# Reading a Binder Interface on a Peptidyl-Prolyl Isomerase

Target, a peptidyl-prolyl cis-trans isomerase: MAPKNKGGDKKGKGNDGGDKGGKGLKPATSINVRHILCEKHSKKEEALEKLRNGSKFDDVAREFSEDKARQGGSLGWKVRGSLDGTFEKAAYELEPSTTANPKYVEVKTGFGYHIIMVEGRK
Starting binder, a minibinder of 74 residues: QALARFSPAEYRRLLREAEEEGEGDDENLRRHRRKAMKMSPEEFYKNMRNASTGQRLYERLVRARARSGGAAAQ

## The site and the starting contacts

The target belongs to an enzyme family that interconverts the cis and trans forms of peptide bonds preceding proline. Every structure and every outcome below is a computer prediction; none has been measured in a laboratory.

The site combines three kinds of surface. Target loops supply acidic residues, Glu39, Glu66 and Asp67, with Lys68 beside them. Another loop presents Phe111, flanked by Gly110 and Gly112. A third stretch runs from Gly81 through Ser82 and Leu83 to Asp84, with Phe87 on a helix nearby. Strand residues such as His35 and Leu37 complete the site.

The starting binder meets it mainly with helices 2 and 3. On helix 2, Arg31 forms salt bridges with target Glu39 and Glu66, Lys35 pairs with Glu39, Asn28 hydrogen-bonds to the backbone of Glu66, and His32 rests on Phe111. On helix 3, Phe44, Asn47 and Met48 also contact Phe111, while Arg49 and Asn50 reach the Gly81–Asp84 loop. At the start of helix 4, the backbones of Ser52 and Thr53 hydrogen-bond to target Asp67.

Each mutant is compared with the baseline, the best design so far. The starting binder is the first baseline.

## The loop at position 51

The first mutant carries Ala51→His, in the binder loop between helices 3 and 4. It ranks worse, and the baseline stays. Ala51 makes only marginal contact with target His35, Leu37, Asp67 and Phe111. The mutant has no reliable modelled pose, so its new contacts are unknown. Histidine is much larger than alanine, and crowding is a likely reason.

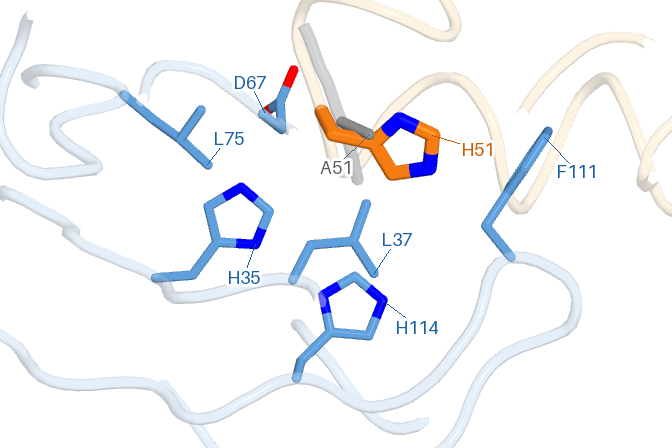
Ala51→His with target His35, Leu37, Asp67, Leu75, Phe111 and His114 in blue; the old side chain is gray and the new one orange. These views use one predicted model apiece and draw its polar contacts as dashes; the description keeps to bonds found in a majority of the models.

## Helices 2 and 3 beside Glu39, Glu66 and Phe111

The next mutant combines Arg31→Lys + Phe44→Trp + Asn47→Trp + Ser52→Glu. It is predicted to be strongly harmful, so nothing is carried forward. In the baseline, Arg31 pairs with target Glu39 and Glu66, Phe44 and Asn47 lie against Phe111, and Ser52 sits by Asp67 and Lys68. No trustworthy pose emerges for the mutant. Glu52 would bring negative charge close to acidic Asp67, which may contribute, but the four mutations cannot be separated.

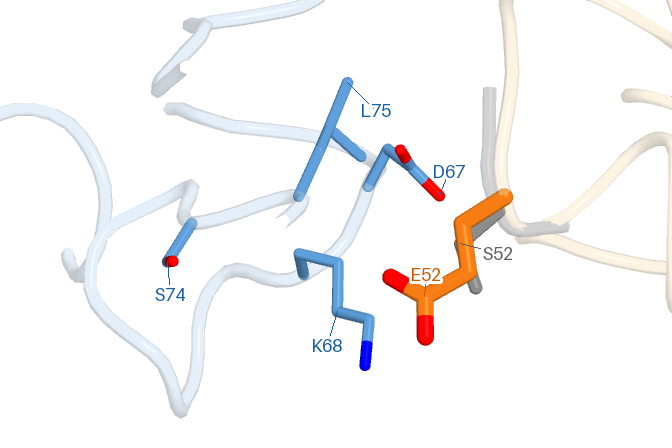
Ser52→Glu, laid onto the earlier design's pose, with target Asp67, Lys68, Ser74 and Leu75.

A single mutation follows on helix 3: Phe44→Tyr. This mutant ranks better and becomes the new baseline. Phe44 packs against target Phe111, and Tyr44 does the same, so the aromatic contact survives. Elsewhere, the binder's Arg34 gains a salt bridge with target Glu39, and Arg49 gains contact with Ser82. These additions may account for the improvement.

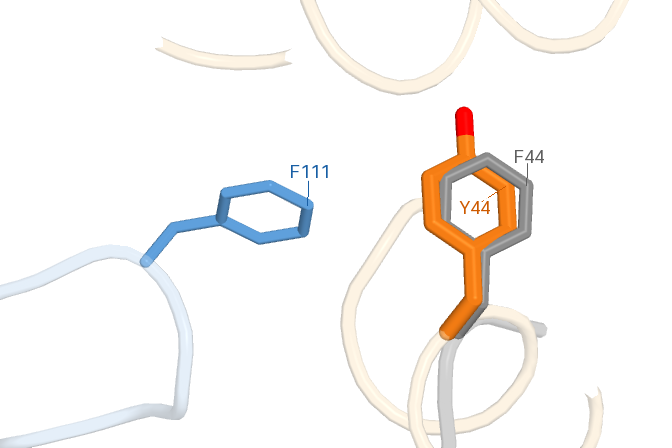
Phe44→Tyr beside target Phe111.

Now the baseline receives Arg31→Glu + Asn47→Gln. The pair is expected to be a far weaker binder, and the baseline is kept. Arg31 holds two acidic target residues, Glu39 and Glu66; Asn47 touches Phe111 and hydrogen-bonds to the backbone of Gly110. The mutant's pose is too uncertain to read. Reversing the charge at position 31 should turn attraction into repulsion, although the share due to Gln47 is unknown.

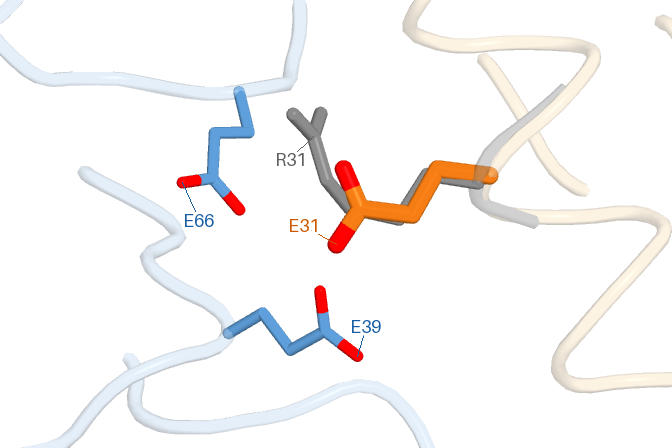
Arg31→Glu, laid onto the earlier design's pose, with target Glu39 and Glu66.

Further up helix 2 comes Asn28→Asp, tested alone. It is superior by the score and is carried forward. The contacts do not explain why: Asn28 hydrogen-bonds to the backbone of target Glu66, whereas Asp28 keeps only the packing against that residue. The salt bridge between the binder's Arg34 and target Glu39 also disappears. An acid beside an acid looks unpromising on charge alone, so this result is best treated as an open puzzle.

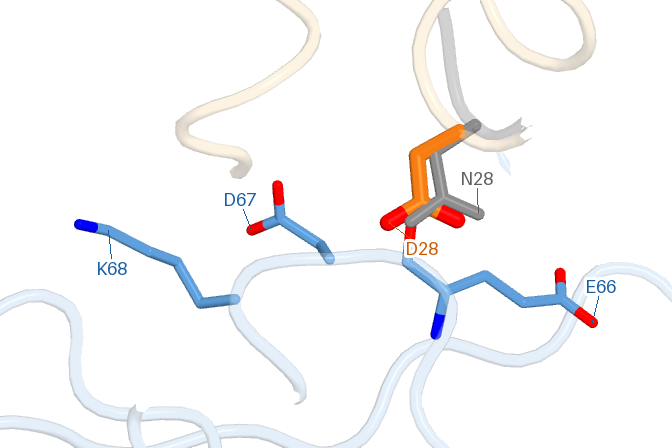
Asn28→Asp near target Glu66, Asp67 and Lys68.

## The acidic pair and the Gly81–Asp84 loop

The next mutant has Arg31→Ala + Lys46→Phe. It ranks far worse, leaving the baseline unchanged. Arg31 carries the salt bridges to target Glu39 and Glu66, while Lys46, on helix 3, makes only slight contact with Asp84. No dependable pose is available for the mutant. Alanine has no charge to offer the two glutamates, a plausible cause, though Phe46 may also matter.

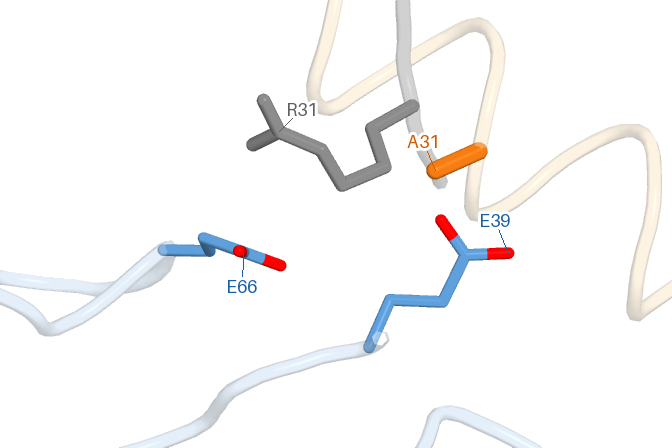
Arg31→Ala with target Glu39 and Glu66.

Two basic residues change together in Lys35→Tyr + Arg49→Tyr. The mutant is predicted to diminish binding severely, and neither mutation is kept. Lys35 pairs with target Glu39 and touches Phe111. Arg49 hydrogen-bonds to the backbone of Gly81 and packs against Ser82, Leu83 and Asp84. How the tyrosines sit cannot be told, as the modelled pose is unreliable. Both replacements remove positive charge near acidic target residues, which probably hurts.

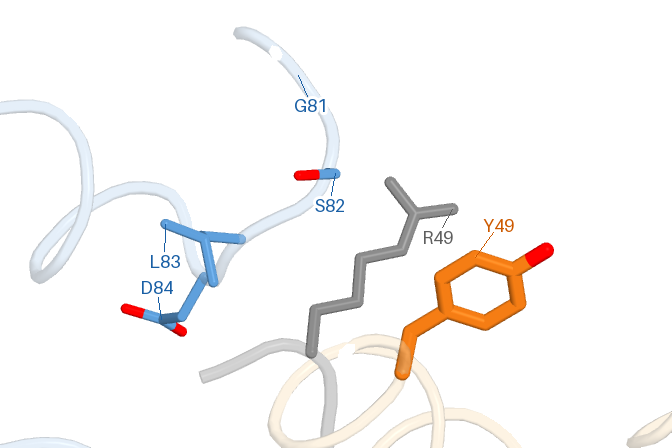
Arg49→Tyr with target Gly81, Ser82, Leu83 and Asp84.

Helix 2 and the loop are altered jointly by Arg31→Asp + Ala51→Val. This mutant, too, ranks far worse and is set aside. Arg31 again loses its role opposite target Glu39 and Glu66; Ala51 has only light contact with His35, Leu37 and Asp67. The mutant lacks a pose that can be trusted. Placing Asp31 against two glutamates should be repulsive, while the effect of the bulkier Val51 remains unresolved.

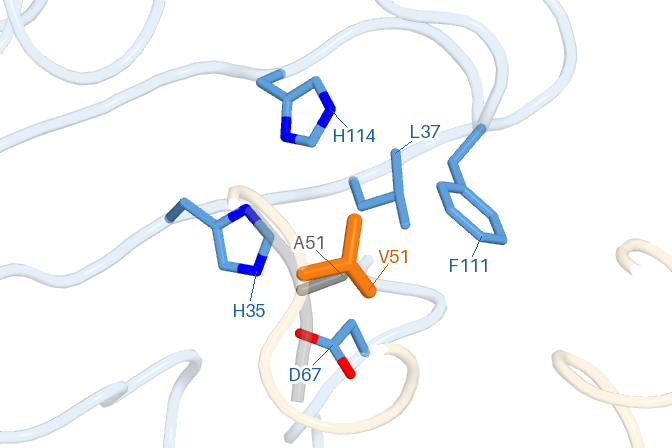
Ala51→Val with target His35, Leu37, Asp67, Phe111 and His114.

## Helix 3 and the loop around Phe111

Both residues become small in Asn47→Ala + Ala51→Ser. The mutant is predicted to boost binding and becomes the baseline. Asn47 gives up its hydrogen bond to the backbone of target Gly110, but Ala47 still packs on Phe111. Ser51 keeps the light contacts of Ala51 and adds a slight one to Phe111. Arg49 loses its contact with Ser82. Small side chains may simply fit well here; which of the two helps is not known.

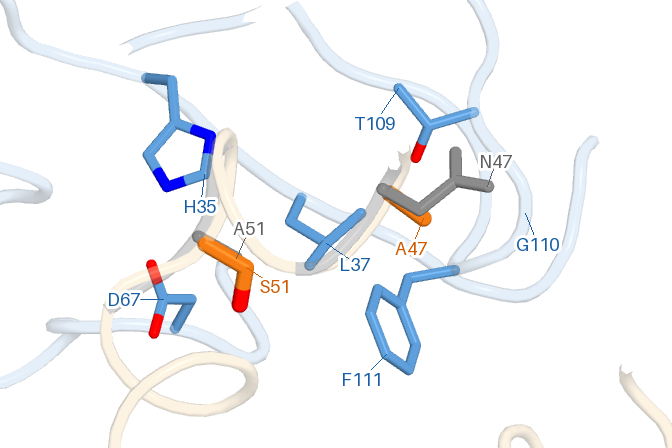
Asn47→Ala and Ala51→Ser with target His35, Leu37, Asp67, Thr109, Gly110 and Phe111.

The following mutant joins His32→Tyr + Arg49→Gly. It is far inferior by the score, and the baseline stands. His32 packs on target Phe111; Arg49 hydrogen-bonds to the backbone of Gly81 and lies against Leu83 and Asp84. The prediction gives no firm pose for the mutant. Glycine has no side chain with which to replace those arginine contacts, a reasonable partial explanation, but Tyr32 cannot be excluded as a cause.

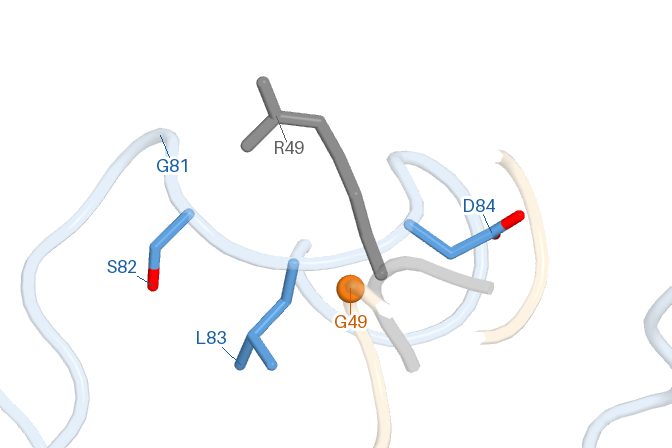
Arg49→Gly with target Gly81, Ser82, Leu83 and Asp84.

Charge and aromaticity both change in Arg31→Asp + Tyr44→Ile. The result is predicted to be highly harmful, and the baseline remains. In this baseline Arg31 touches target Glu39 and Glu66 but forms its salt bridge only with Glu66. Tyr44 packs on Phe111. The mutant's contacts cannot be read with confidence. Asp31 introduces like charge beside the glutamates, and Ile44 removes an aromatic ring; either could be responsible.

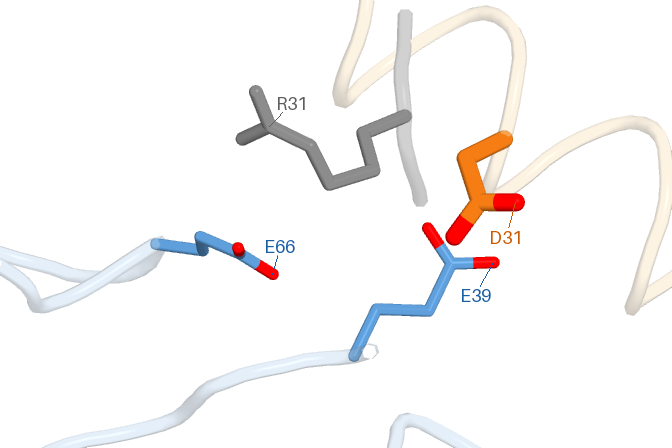
Arg31→Asp, laid onto the earlier design's pose, with target Glu39 and Glu66.

A milder pair is Ala36→Gly + Ser52→Thr. This mutant is predicted to be harmless, ranking about level with the baseline, which is retained. Ala36, on helix 2, only grazes target Phe111, and Gly36 loses even that. Thr52 preserves both the backbone hydrogen bond to Asp67 and the packing on Lys68. Serine and threonine are both small and carry a hydroxyl, consistent with the unchanged result.

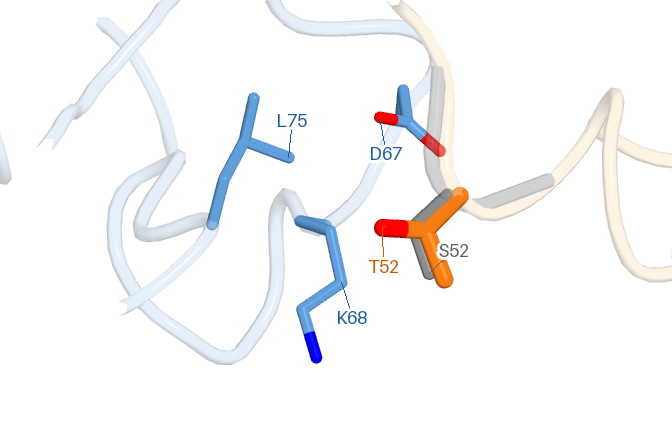
Ser52→Thr with target Asp67, Lys68 and Leu75.

## Helix 3 from position 47 to position 50

Two acids enter helix 3 in Ala47→Glu + Asn50→Asp. The mutant is expected to be a much weaker binder and is not adopted. Ala47 packs on target Phe111. Asn50 hydrogen-bonds to the backbone of Asp84 and contacts both Asp84 and Phe87. There is no solid pose to show what replaces these contacts. Asp50 would face another acid, so repulsion is likely, but the burden of Glu47 is not isolated.

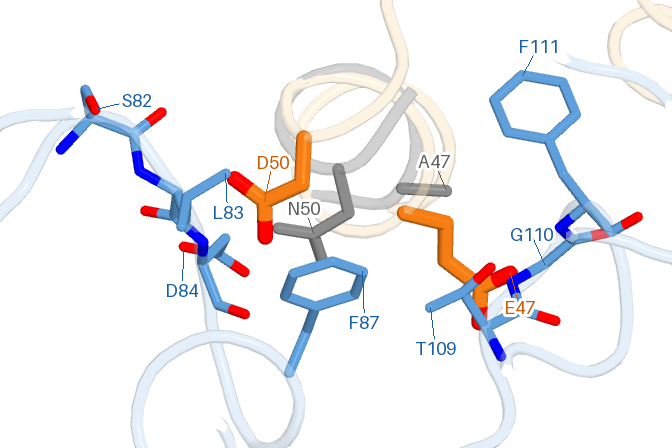
Asn50→Asp and Ala47→Glu, laid onto the earlier design's pose, with target Ser82, Leu83, Asp84, Phe87, Thr109, Gly110 and Phe111.

The mutations Asp28→Met + Lys35→Tyr + Arg49→Leu + Gly54→Phe are made together. They rank far worse as a set, and the baseline is unchanged. Asp28 lies against target Glu66, Lys35 against Glu39 and Phe111, and Arg49 by the Gly81–Asp84 loop; Gly54, on helix 4, grazes Phe111. The model offers no secure pose. Losing two basic residues near acidic ones may contribute, but four simultaneous mutations permit no firmer reading.

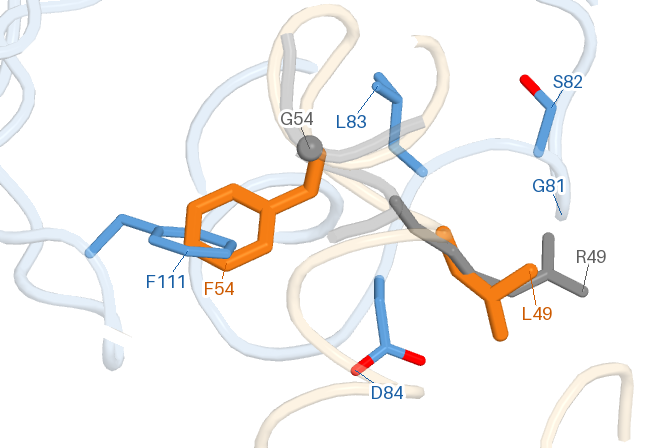
Arg49→Leu and Gly54→Phe, laid onto the earlier design's pose, with target Gly81, Ser82, Leu83, Asp84 and Phe111.

Met48→Glu stands alone. It is predicted to be very harmful, so Met48 stays. The contacts do not account for this: both side chains make the same slight contact with target Phe111. Exchanging a nonpolar side chain for a charged one is the obvious chemical difference, and it may disturb something other than the direct contact.

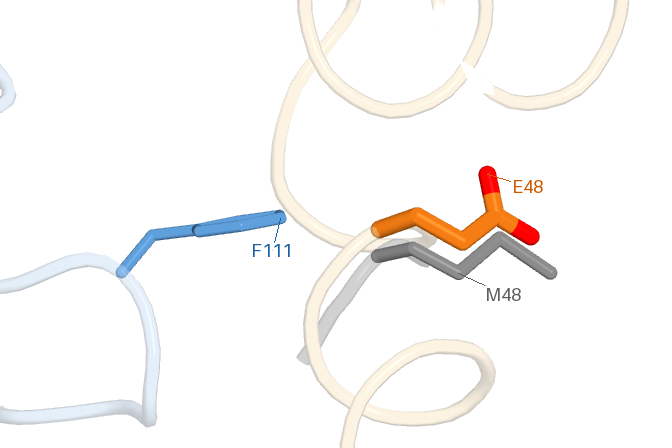
Met48→Glu near target Phe111.

Next come Glu23→Ala + Lys35→Arg + Tyr44→Phe + Asn50→Ser. The combined mutant ranks better and becomes the baseline. Position 23 has no target contact before or after. Arg35 keeps the packing of Lys35 on target Glu39 and Phe111, and gains a salt bridge with Glu39 and a hydrogen bond to the backbone of Gly110. Phe44 still packs on Phe111. Ser50 retains the hydrogen bond to the backbone of Asp84 and the contact with Phe87, though not the packing on Asp84. Elsewhere, Ala47 gains contact with Gly110, while Arg49 regains Ser82 and loses Asp84. The new contacts of Arg35 may help, but no mutation is tested separately.

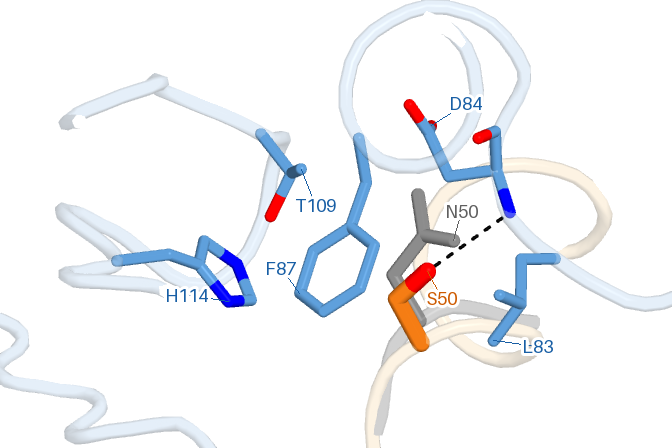
Asn50→Ser with target Leu83, Asp84, Phe87, Thr109 and His114.

## Helix 2 and the loop in the current baseline

Neighbors on helix 2 change in Arg31→Lys + His32→Tyr. The mutant is predicted to diminish binding greatly, and the baseline holds. Lys31 loses the packing and salt bridges to target Glu39 and Glu66, while remaining near the like-charged Lys43. Tyr32 keeps Phe111 and gains Leu37 and Glu66, including a hydrogen bond to the latter's backbone. Arg49 loses Ser82. The gains at position 32 apparently do not offset the lost charge pairing.

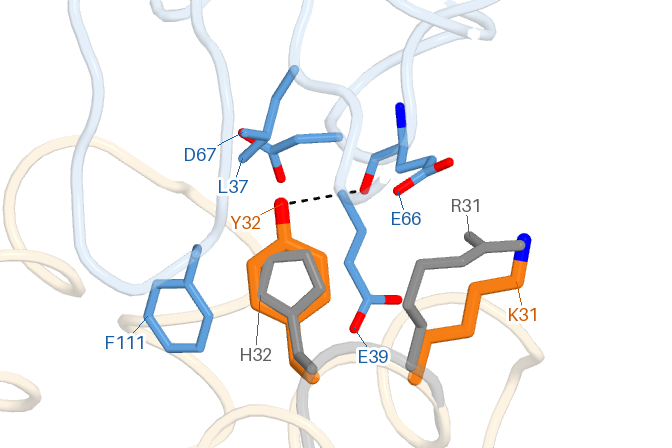
His32→Tyr and Arg31→Lys with target Leu37, Glu39, Glu66, Asp67 and Phe111.

In the loop, Ser51→Ala is made alone. It is predicted to be neutral, about equal to the baseline, and is not carried forward. Ser51 has faint contacts with target His35, Leu37, Asp67 and Phe111; Ala51 instead packs on Phe111 only. Both residues are small, which fits the similar ranking.

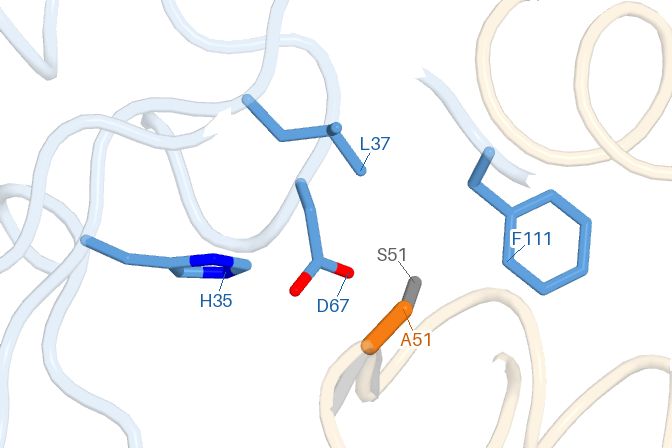
Ser51→Ala with target His35, Leu37, Asp67 and Phe111.

The overall best is therefore the baseline containing Glu23→Ala, Asn28→Asp, Lys35→Arg, Asn47→Ala, Asn50→Ser and Ala51→Ser, with Phe44 restored. It ranks far better than the starting design, and its interface is confidently predicted.

Final binder: QALARFSPAEYRRLLREAEEEGAGDDEDLRRHRRRAMKMSPEEFYKAMRSSSTGQRLYERLVRARARSGGAAAQ

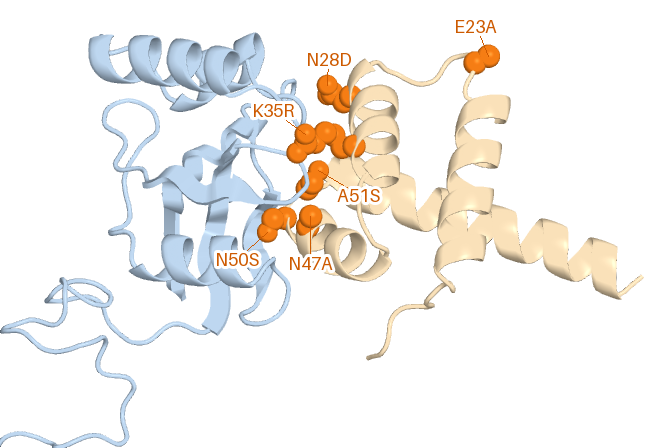
The whole final complex, with the target pale blue, the binder pale orange, and the side chains that differ from the start shown as orange spheres.

## What this target wants from a binder

The predictions favor arginine at binder position 31, facing target Glu39 and Glu66. Lysine, alanine, glutamate and aspartate all appear in much worse mutants, though never alone. At position 35 a basic residue is favored, with arginine present in the best design; tyrosine appears only in poor combinations.

Against target Phe111, position 44 accepts phenylalanine or tyrosine. Tryptophan and isoleucine occur only in losing combinations, so their own effects are uncertain. Position 47 appears to suit small alanine, while position 48 favors methionine over glutamate, the latter tested alone. His32 is best left in place, with the caution that tyrosine is never isolated there.

Near the Gly81–Asp84 loop, the predictions favor Arg49 and a small polar residue at position 50, where serine keeps the hydrogen bond to the backbone of Asp84. An added acid at position 50 is a risk. Beside Asp67, serine or threonine suits position 52, and position 51 favors alanine or serine over histidine.

Acidity is not uniformly unfavorable: Asp28 ranks better than Asn28 despite neighboring Glu66. The broad lesson is to match the acidic patch with arginine, meet Phe111 with an aromatic ring and small neighbors, and avoid bulk in the loop, while testing mutations singly wherever the cause remains unclear.